# Interface mutations in a minibinder against a bacterial Rieske domain-containing protein

A loop valine, followed by two glycines and with acidic residues nearby, marked the site studied on this bacterial Rieske domain-containing protein. All structures were predicted, and all changes in binding were computed from them rather than measured.

Target sequence: MLHMATWEKICSIADIPQGQRKSFPLGALDILVVSAGKHFYACSNECPVGGESLEDGDLQGHVMRCQAHSCRTDLSNGKCLSEADLEIAIFPLELRDGWIWVKA

Starting binder, 83 residues: QLPEEERRRRLDDLVIASRERYRRIREGAERDRRRGLIELARFMKDLERDIERLKREGYEEVAKLFEHILKGARVAYRRLAAQ

Here is the predicted structure of the unmutated complex.
């Protein structure tokens, strides 16, 4: 009840060219914004196994592979393809007047 | 309201501290597997207690963040134990 998710203005669309990603601290969250294909994704910037940053991982389509453990995570739904029970948080994302907004 | 903002800051600090503790344990486990198993087990028990308290106090969204960390820690424990 004390924490309500709100829309936050994160960055310009131009700040994240296709195939790139950036992390943004927001309170306790470390939010990763990823441009892949025709979509932007917002997720927790944490490997679902080890908690390492995903920002420097290998991005193939919308699947991010963590460098530390080679865990593959589907950024469209947060599910870990390498460990069926694991997932990361996915955040709603909107594009507004050239800006990326995330609800977190 | 200052008490509400301070409470939120405390919760944020708790999450950040838990992530840092987990990272340190994982890094240490590379050097000392047996110590890593002990520290992972203790960390998981501490997280379980924190999750229960957070849910009781109505902080469900923060509890979800810890549940994600806990699930990952359980996998890490199994992998480390299997080496």
């Amino acid at each position: 009840m004390l924490h309500m998710a709100t829309w936050e203005k994160i960055c310009s669309i131009a700040d994240i060219p296709q195939g790139q990603r950036k992390s943004f601290p927001l309170g306790a969250l470390d939010i990763l914004v990823v441009s892949a294909g025709k979509h932007f994704y917002a997720c927790s910037n944490e490997c679902p196994v080890g908690g390492e940053s995903l920002e420097d991982g290998d991005l193939q389509g919308h699947v991010m592979r963590c460098q530390a453990h080679s865990c593959r995570t589907d950024l469209s739904n947060g599910k870990c393809l390498s460990e069926a029970d694991l997932e990361i948080a996915i955040f709603p994302l909107e594009l507004r007047d050239g800006w990326i907004w995330v609800k977190a | 309201q200052l008490p509400e903002e301070e409470r939120r800051r405390r919760l944020d600090d708790l999450v950040i501290a838990s992530r840092e503790r987990y990272r340190r344990i994982r890094e240490g486990a590379e050097r000392d597997r047996r110590r890593g198993l002990i520290e992972l087990a203790r960390f998981m028990k501490d997280l379980e207690r924190d999750i229960e308290r957070l849910k009781r106090e109505g902080y469900e969204e923060v509890a979800k963040l810890f549940e994600h960390i806990l699930k990952g820690a359980r996998v890490a424990y199994r992998r480390l134990a299997a080496q």

That valine, target V49, met Y22 from binder helix 1 and V75 from binder helix 3. Each variant was made from the best design so far, the incumbent, and compared with it. All mutations were in the binder.

## R19M

In helix 1, R19 hydrogen-bonded to the backbone of target A28 and formed a salt bridge with target E46. Carrying R19M, the binder was predicted to attach far less firmly, and the starting design was kept. The variant could not be placed reliably on the target, plausibly because methionine supplies neither a positive charge nor a side-chain hydrogen-bond donor.

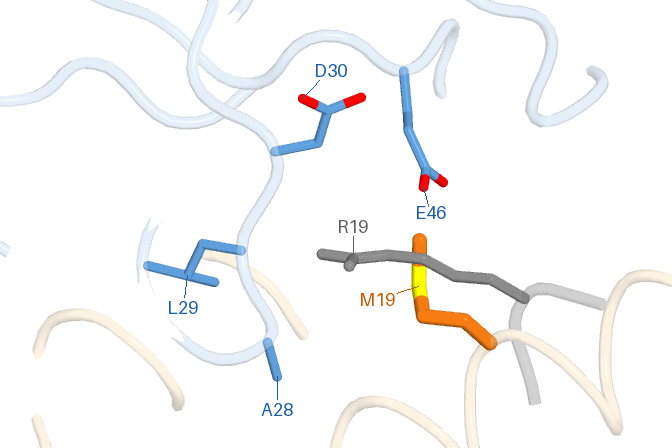
R19M, with the old side chain in gray, the new one in orange and target A28, L29, D30 and E46 in blue. Dashes in these pictures mark polar contacts in a single prediction; the description keeps to bonds found in a majority of the models.

## R26S/L65M

R26 in helix 1 hydrogen-bonded to target H69, while L65 in helix 3 rested against target L29. With R26S/L65M, the prediction was that the binder may well bind more avidly, and this variant became the incumbent.

S26 hydrogen-bonded to the backbone of target G50, and M65 only grazed target L29. Binder Y22 gained packing against target V49 and G51, and binder R23 bonded to the G51 backbone. The smaller serine may have let helix 1 settle against this loop, although neither mutation was tested alone.

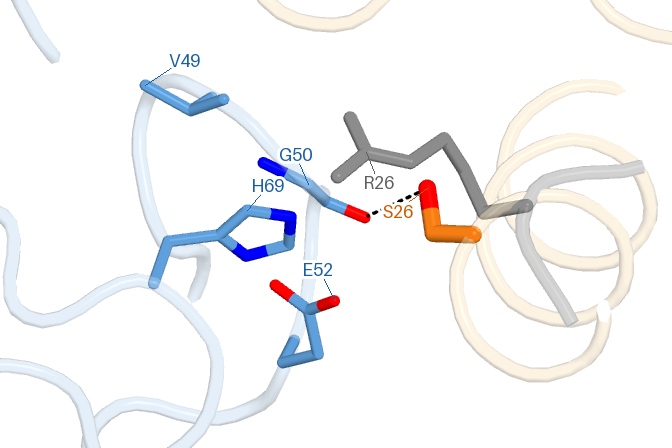
R26S beside target V49, G50, E52 and H69.

## E61H

E61 in helix 3 made only marginal contact with target H3. For this binder, E61H helped predicted binding and was carried forward. The new histidine packed against target H3, suggesting that a ring offered a better contact surface there than a carboxylate.

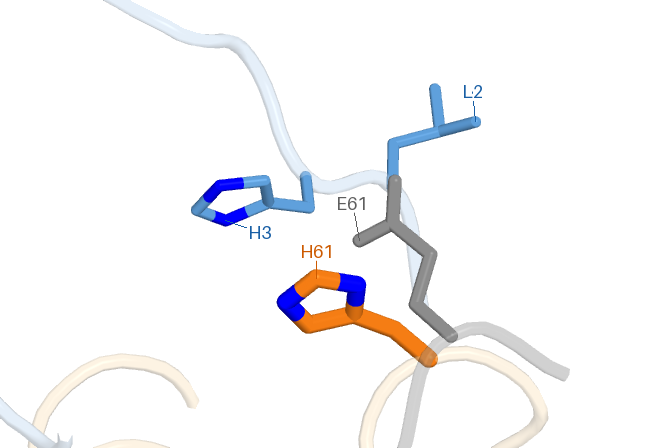
E61H beside target L2 and H3.

## L11F

L11 in helix 1 lay against target M1. In this binder, L11F reduced modelled binding, so leucine stayed. F11 kept no consistent contact with the target, perhaps because the rigid ring could not fit where the leucine had.

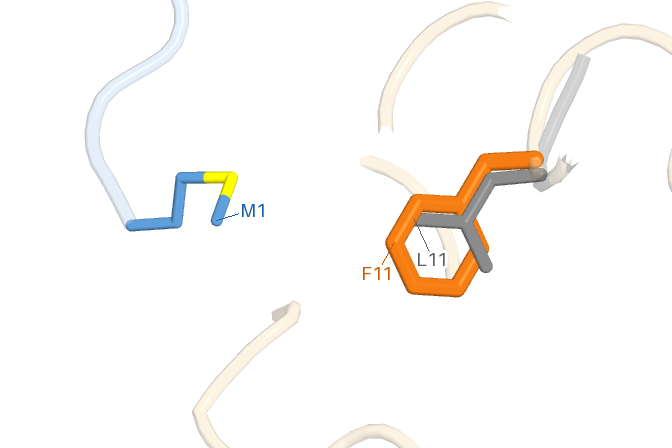
L11F with target M1.

## R79S

R79 in helix 3 hydrogen-bonded to the backbone of target H69 and lay along target E83, forming a salt bridge with it. Carrying R79S, the binder was expected to attach far less firmly, and the incumbent stood. S79 had no stable partner on the target and was probably too short to reach one.

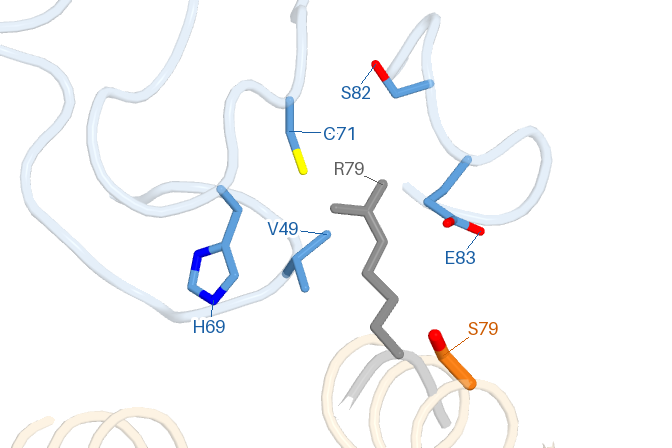
R79S with target V49, H69 and E83.

## V75R

V75 in helix 3 nestled against target V49, E83 and L86. With V75R, the binder was predicted to bind far less avidly, and valine was retained. No dependable binding arrangement emerged. A long, charged side chain probably could not be accommodated against the nonpolar V49 and L86, even with an acid nearby.

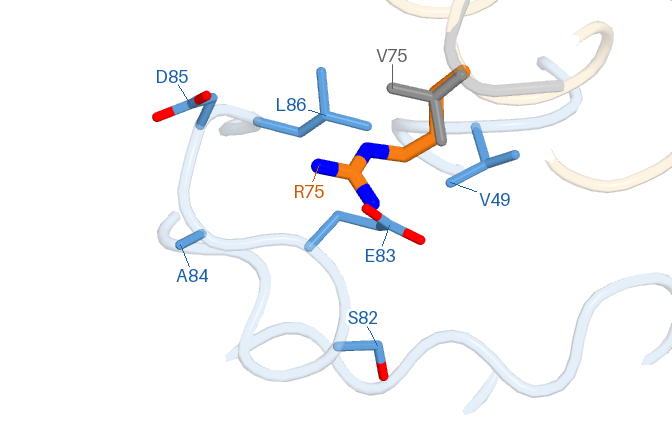
V75R laid onto the incumbent's pose, with target V49, E83 and L86.

## K71N

K71 in helix 3 hydrogen-bonded to the backbone of target D85 and ran alongside target D85 and L86. For this binder, K71N severely hindered computed binding and was dropped. The variant's position on the target was uncertain. Asparagine can donate hydrogen bonds, but it likely lacked the reach and hydrocarbon surface of lysine.

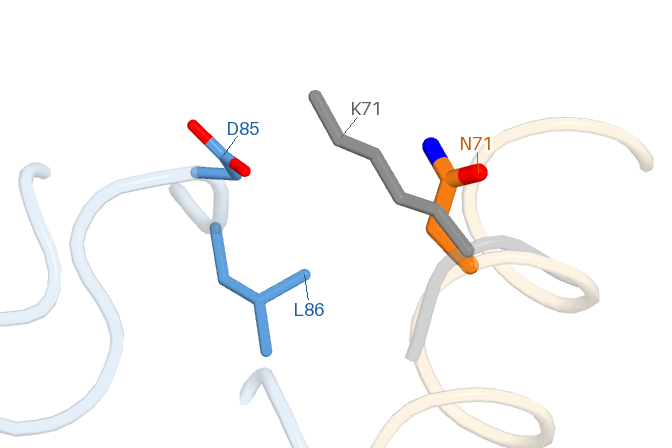
K71N laid onto the incumbent's pose, with target D85 and L86.

## H68R

H68 in helix 3 formed a hydrogen bond with the backbone of target E87. In this binder, H68R boosted predicted binding and gave a new incumbent. R68 formed a salt bridge with target E87 and packed against both it and A89, while binder D12 lost contact with target G27. The longer, cationic side chain appeared to suit this acidic loop.

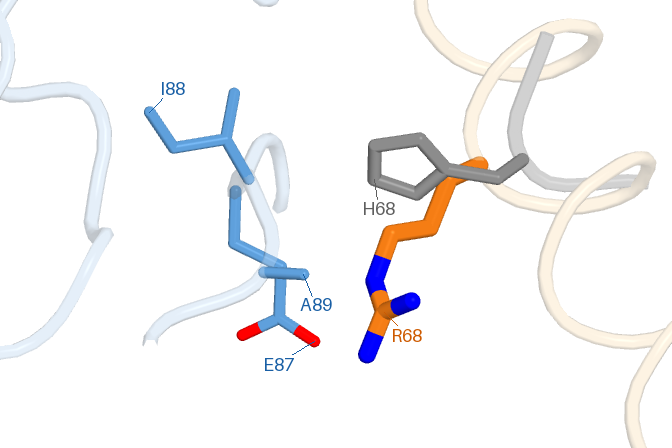
H68R beside target E87, I88 and A89.

## R23H

R23 in helix 1 hydrogen-bonded to the backbones of target N45 and G51 and touched target E52. Carrying R23H, the binder was modelled as attaching less firmly, so arginine remained. H23 bonded to and packed against G51 but no longer engaged N45 or E52. Histidine was presumably too short to span the loop.

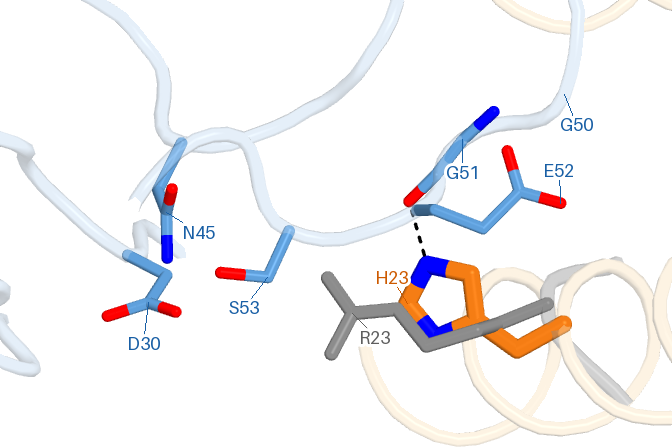
R23H with target N45, G51 and E52.

## R7I

R7, early in helix 1, only brushed target M1. With R7I, the prediction was that the binder may well bind much as before, and the mutation was not adopted. I7 made an equally faint contact with target L2, so neither side chain seemed to contribute much.

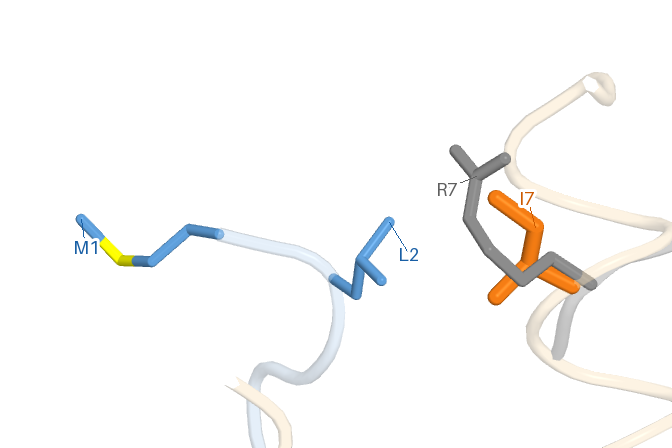
R7I near target M1 and L2.

## D12E

D12 in helix 1 sat against target A28. For this binder, D12E was essentially binding-neutral in the predictions, and aspartate was kept. E12 preserved both the charge and the A28 contact, and its extra methylene apparently added little.

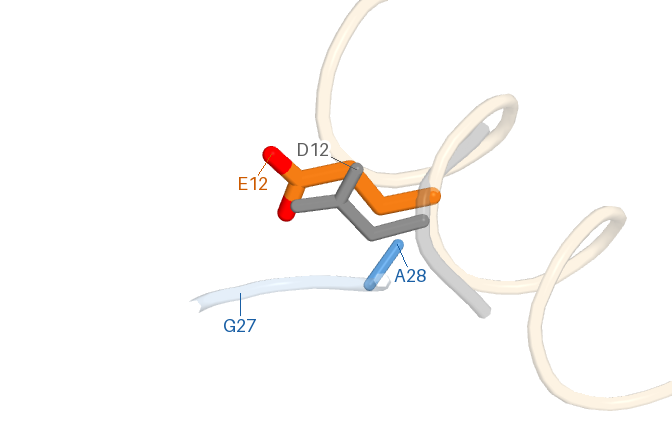
D12E beside target G27 and A28.

## I69K

I69 in helix 3 had no persistent contact with the target. In this binder, I69K greatly boosted computed binding, and the variant took over as incumbent.

K69 formed a salt bridge with target E46, while binder R19 gave up its own bridge to E46 and packed against target D30. Binder S26 gained contact with target E52, and binder E30 came close to that same acid. The gain probably arose because a previously idle position now paired with E46, leaving R19 free to lie against D30.

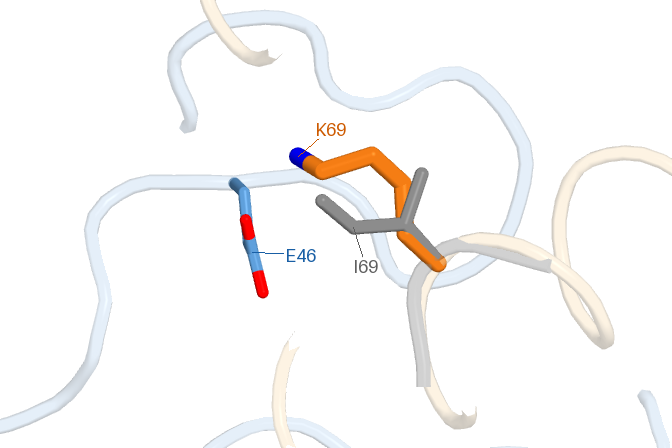
I69K with target E46.

## E30W

E30 in helix 1 lay near the like charge of target E52. Carrying E30W, the binder was predicted to attach with about equal firmness, and the incumbent was unchanged. Tryptophan removed the charge opposition and rested on target A68. The contacts did not explain why this brought no benefit.

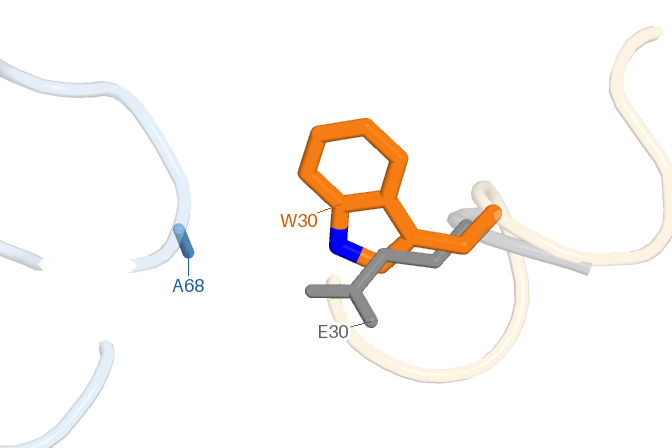
E30W with target A68.

## D12L/G72D

D12 in helix 1 contacted target A28, and G72 in helix 3 lightly touched target P48, V49 and L86. With D12L/G72D, the binder was expected to bind far less avidly, and both mutations were discarded. No reliable complex was predicted. An aspartate at position 72 may have forced bulk and charge against a nonpolar patch, but its effect was not separated from that of D12L.

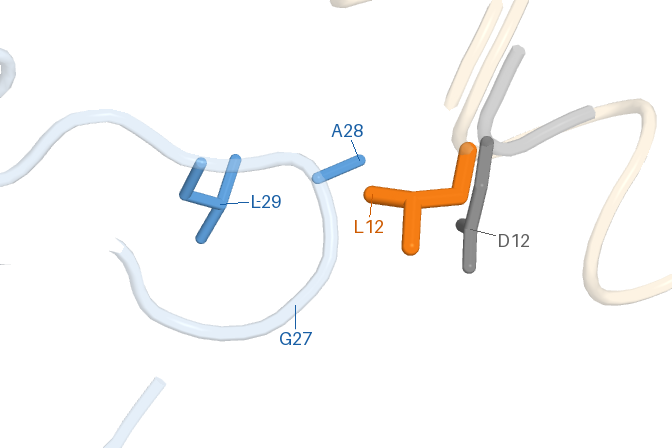
D12L laid onto the incumbent's pose, with target G27, A28 and L29.

## R79K

Binder R79 still bonded to the backbone of target H69 and paired with target E83. For this binder, R79K was computed to be roughly binding-neutral, and arginine stayed. K79 retained the packing and salt bridge with E83 but lost the backbone hydrogen bond, which therefore seemed dispensable.

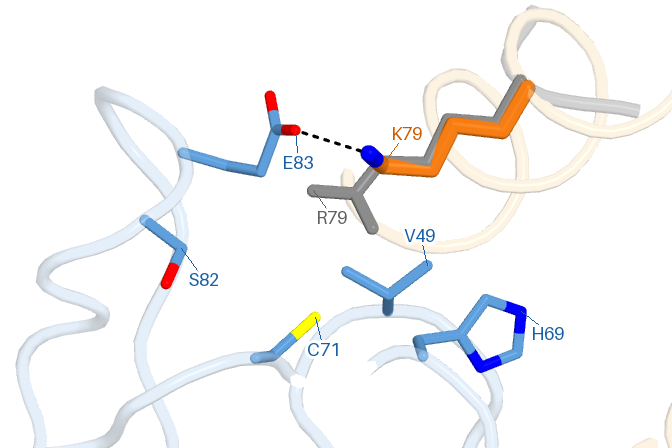
R79K with target V49, H69 and E83.

## K69H/A76F

In helix 3, K69 formed a salt bridge with target E46, and A76 just reached target V49. In this binder, K69H/A76F reduced predicted binding, and neither mutation was kept.

The histidine at binder position 69 hydrogen-bonded to target E46, F76 packed against target V49 and H69, and binder E30 no longer lay near target E52. Losing the salt bridge may have outweighed the added packing, or the phenylalanine may have crowded the interface. The paired mutations left this unresolved.

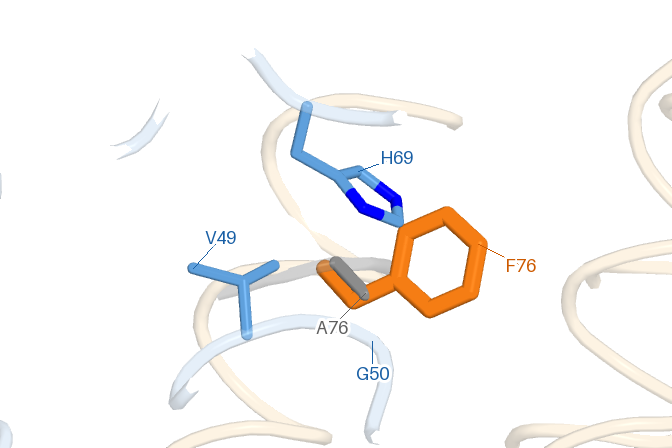
A76F beside target V49, G50 and H69.

## R79Q

In the incumbent, R79 linked helix 3 to target E83 and the backbone of target H69. Carrying R79Q, the binder was modelled as attaching about as firmly, and the incumbent was retained. Q79 only skimmed target V49, H69 and E83, and the backbone hydrogen bond between binder G58 and target M1 was lost.

These sparser contacts did not account for the outcome. Since lysine and glutamine were tolerated and serine was not, length may have mattered more than charge at this position.

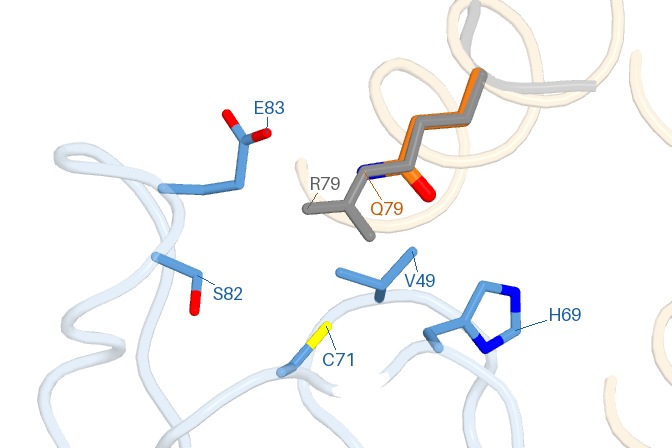
R79Q with target V49, H69 and E83.

## R26S/E61H/L65M/H68R/I69K

The best design overall carried these five mutations. It was predicted to bind far better than the starting design, and its interface was modelled with confidence.

Final binder: QLPEEERRRRLDDLVIASRERYRRISEGAERDRRRGLIELARFMKDLERDIERLKREGYEHVAKMFERKLKGARVAYRRLAAQ

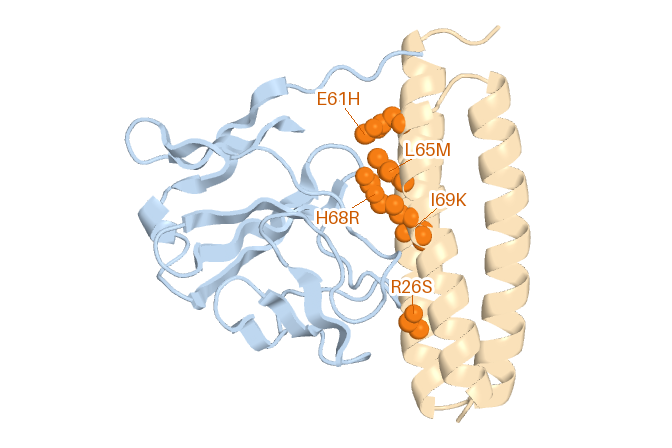
The final complex, with the target in pale blue, the binder in pale orange and the side chains that differ from the start as orange spheres.

## What the predictions favored

Along helix 3, the predictions favored long, basic side chains facing the target's acidic loops: above all K69 opposite target E46, then R68 opposite target E87. K71 was preferred to asparagine against target D85 and L86. Position 79, near target E83, accepted arginine, lysine or glutamine. The nonpolar patch at target V49 and L86 suited the compact V75 and probably glycine at binder position 72.

Along helix 1, the predictions favored arginines at positions 19 and 23, where they hydrogen-bonded to the target backbone. Binder Y22, which was never varied, and S26, which was favored together with M65, lay against the loop from target V49 to E52. At the target's N-terminus, binder H61 was preferred to glutamate and L11 to phenylalanine. Single mutations at binder positions 7, 12 and 30 made little predicted difference.

The predictions argued against shortening or neutralizing binder positions 19, 23 and 71, against a residue as small as serine at position 79, and against pressing bulky or charged side chains onto target V49 and L86.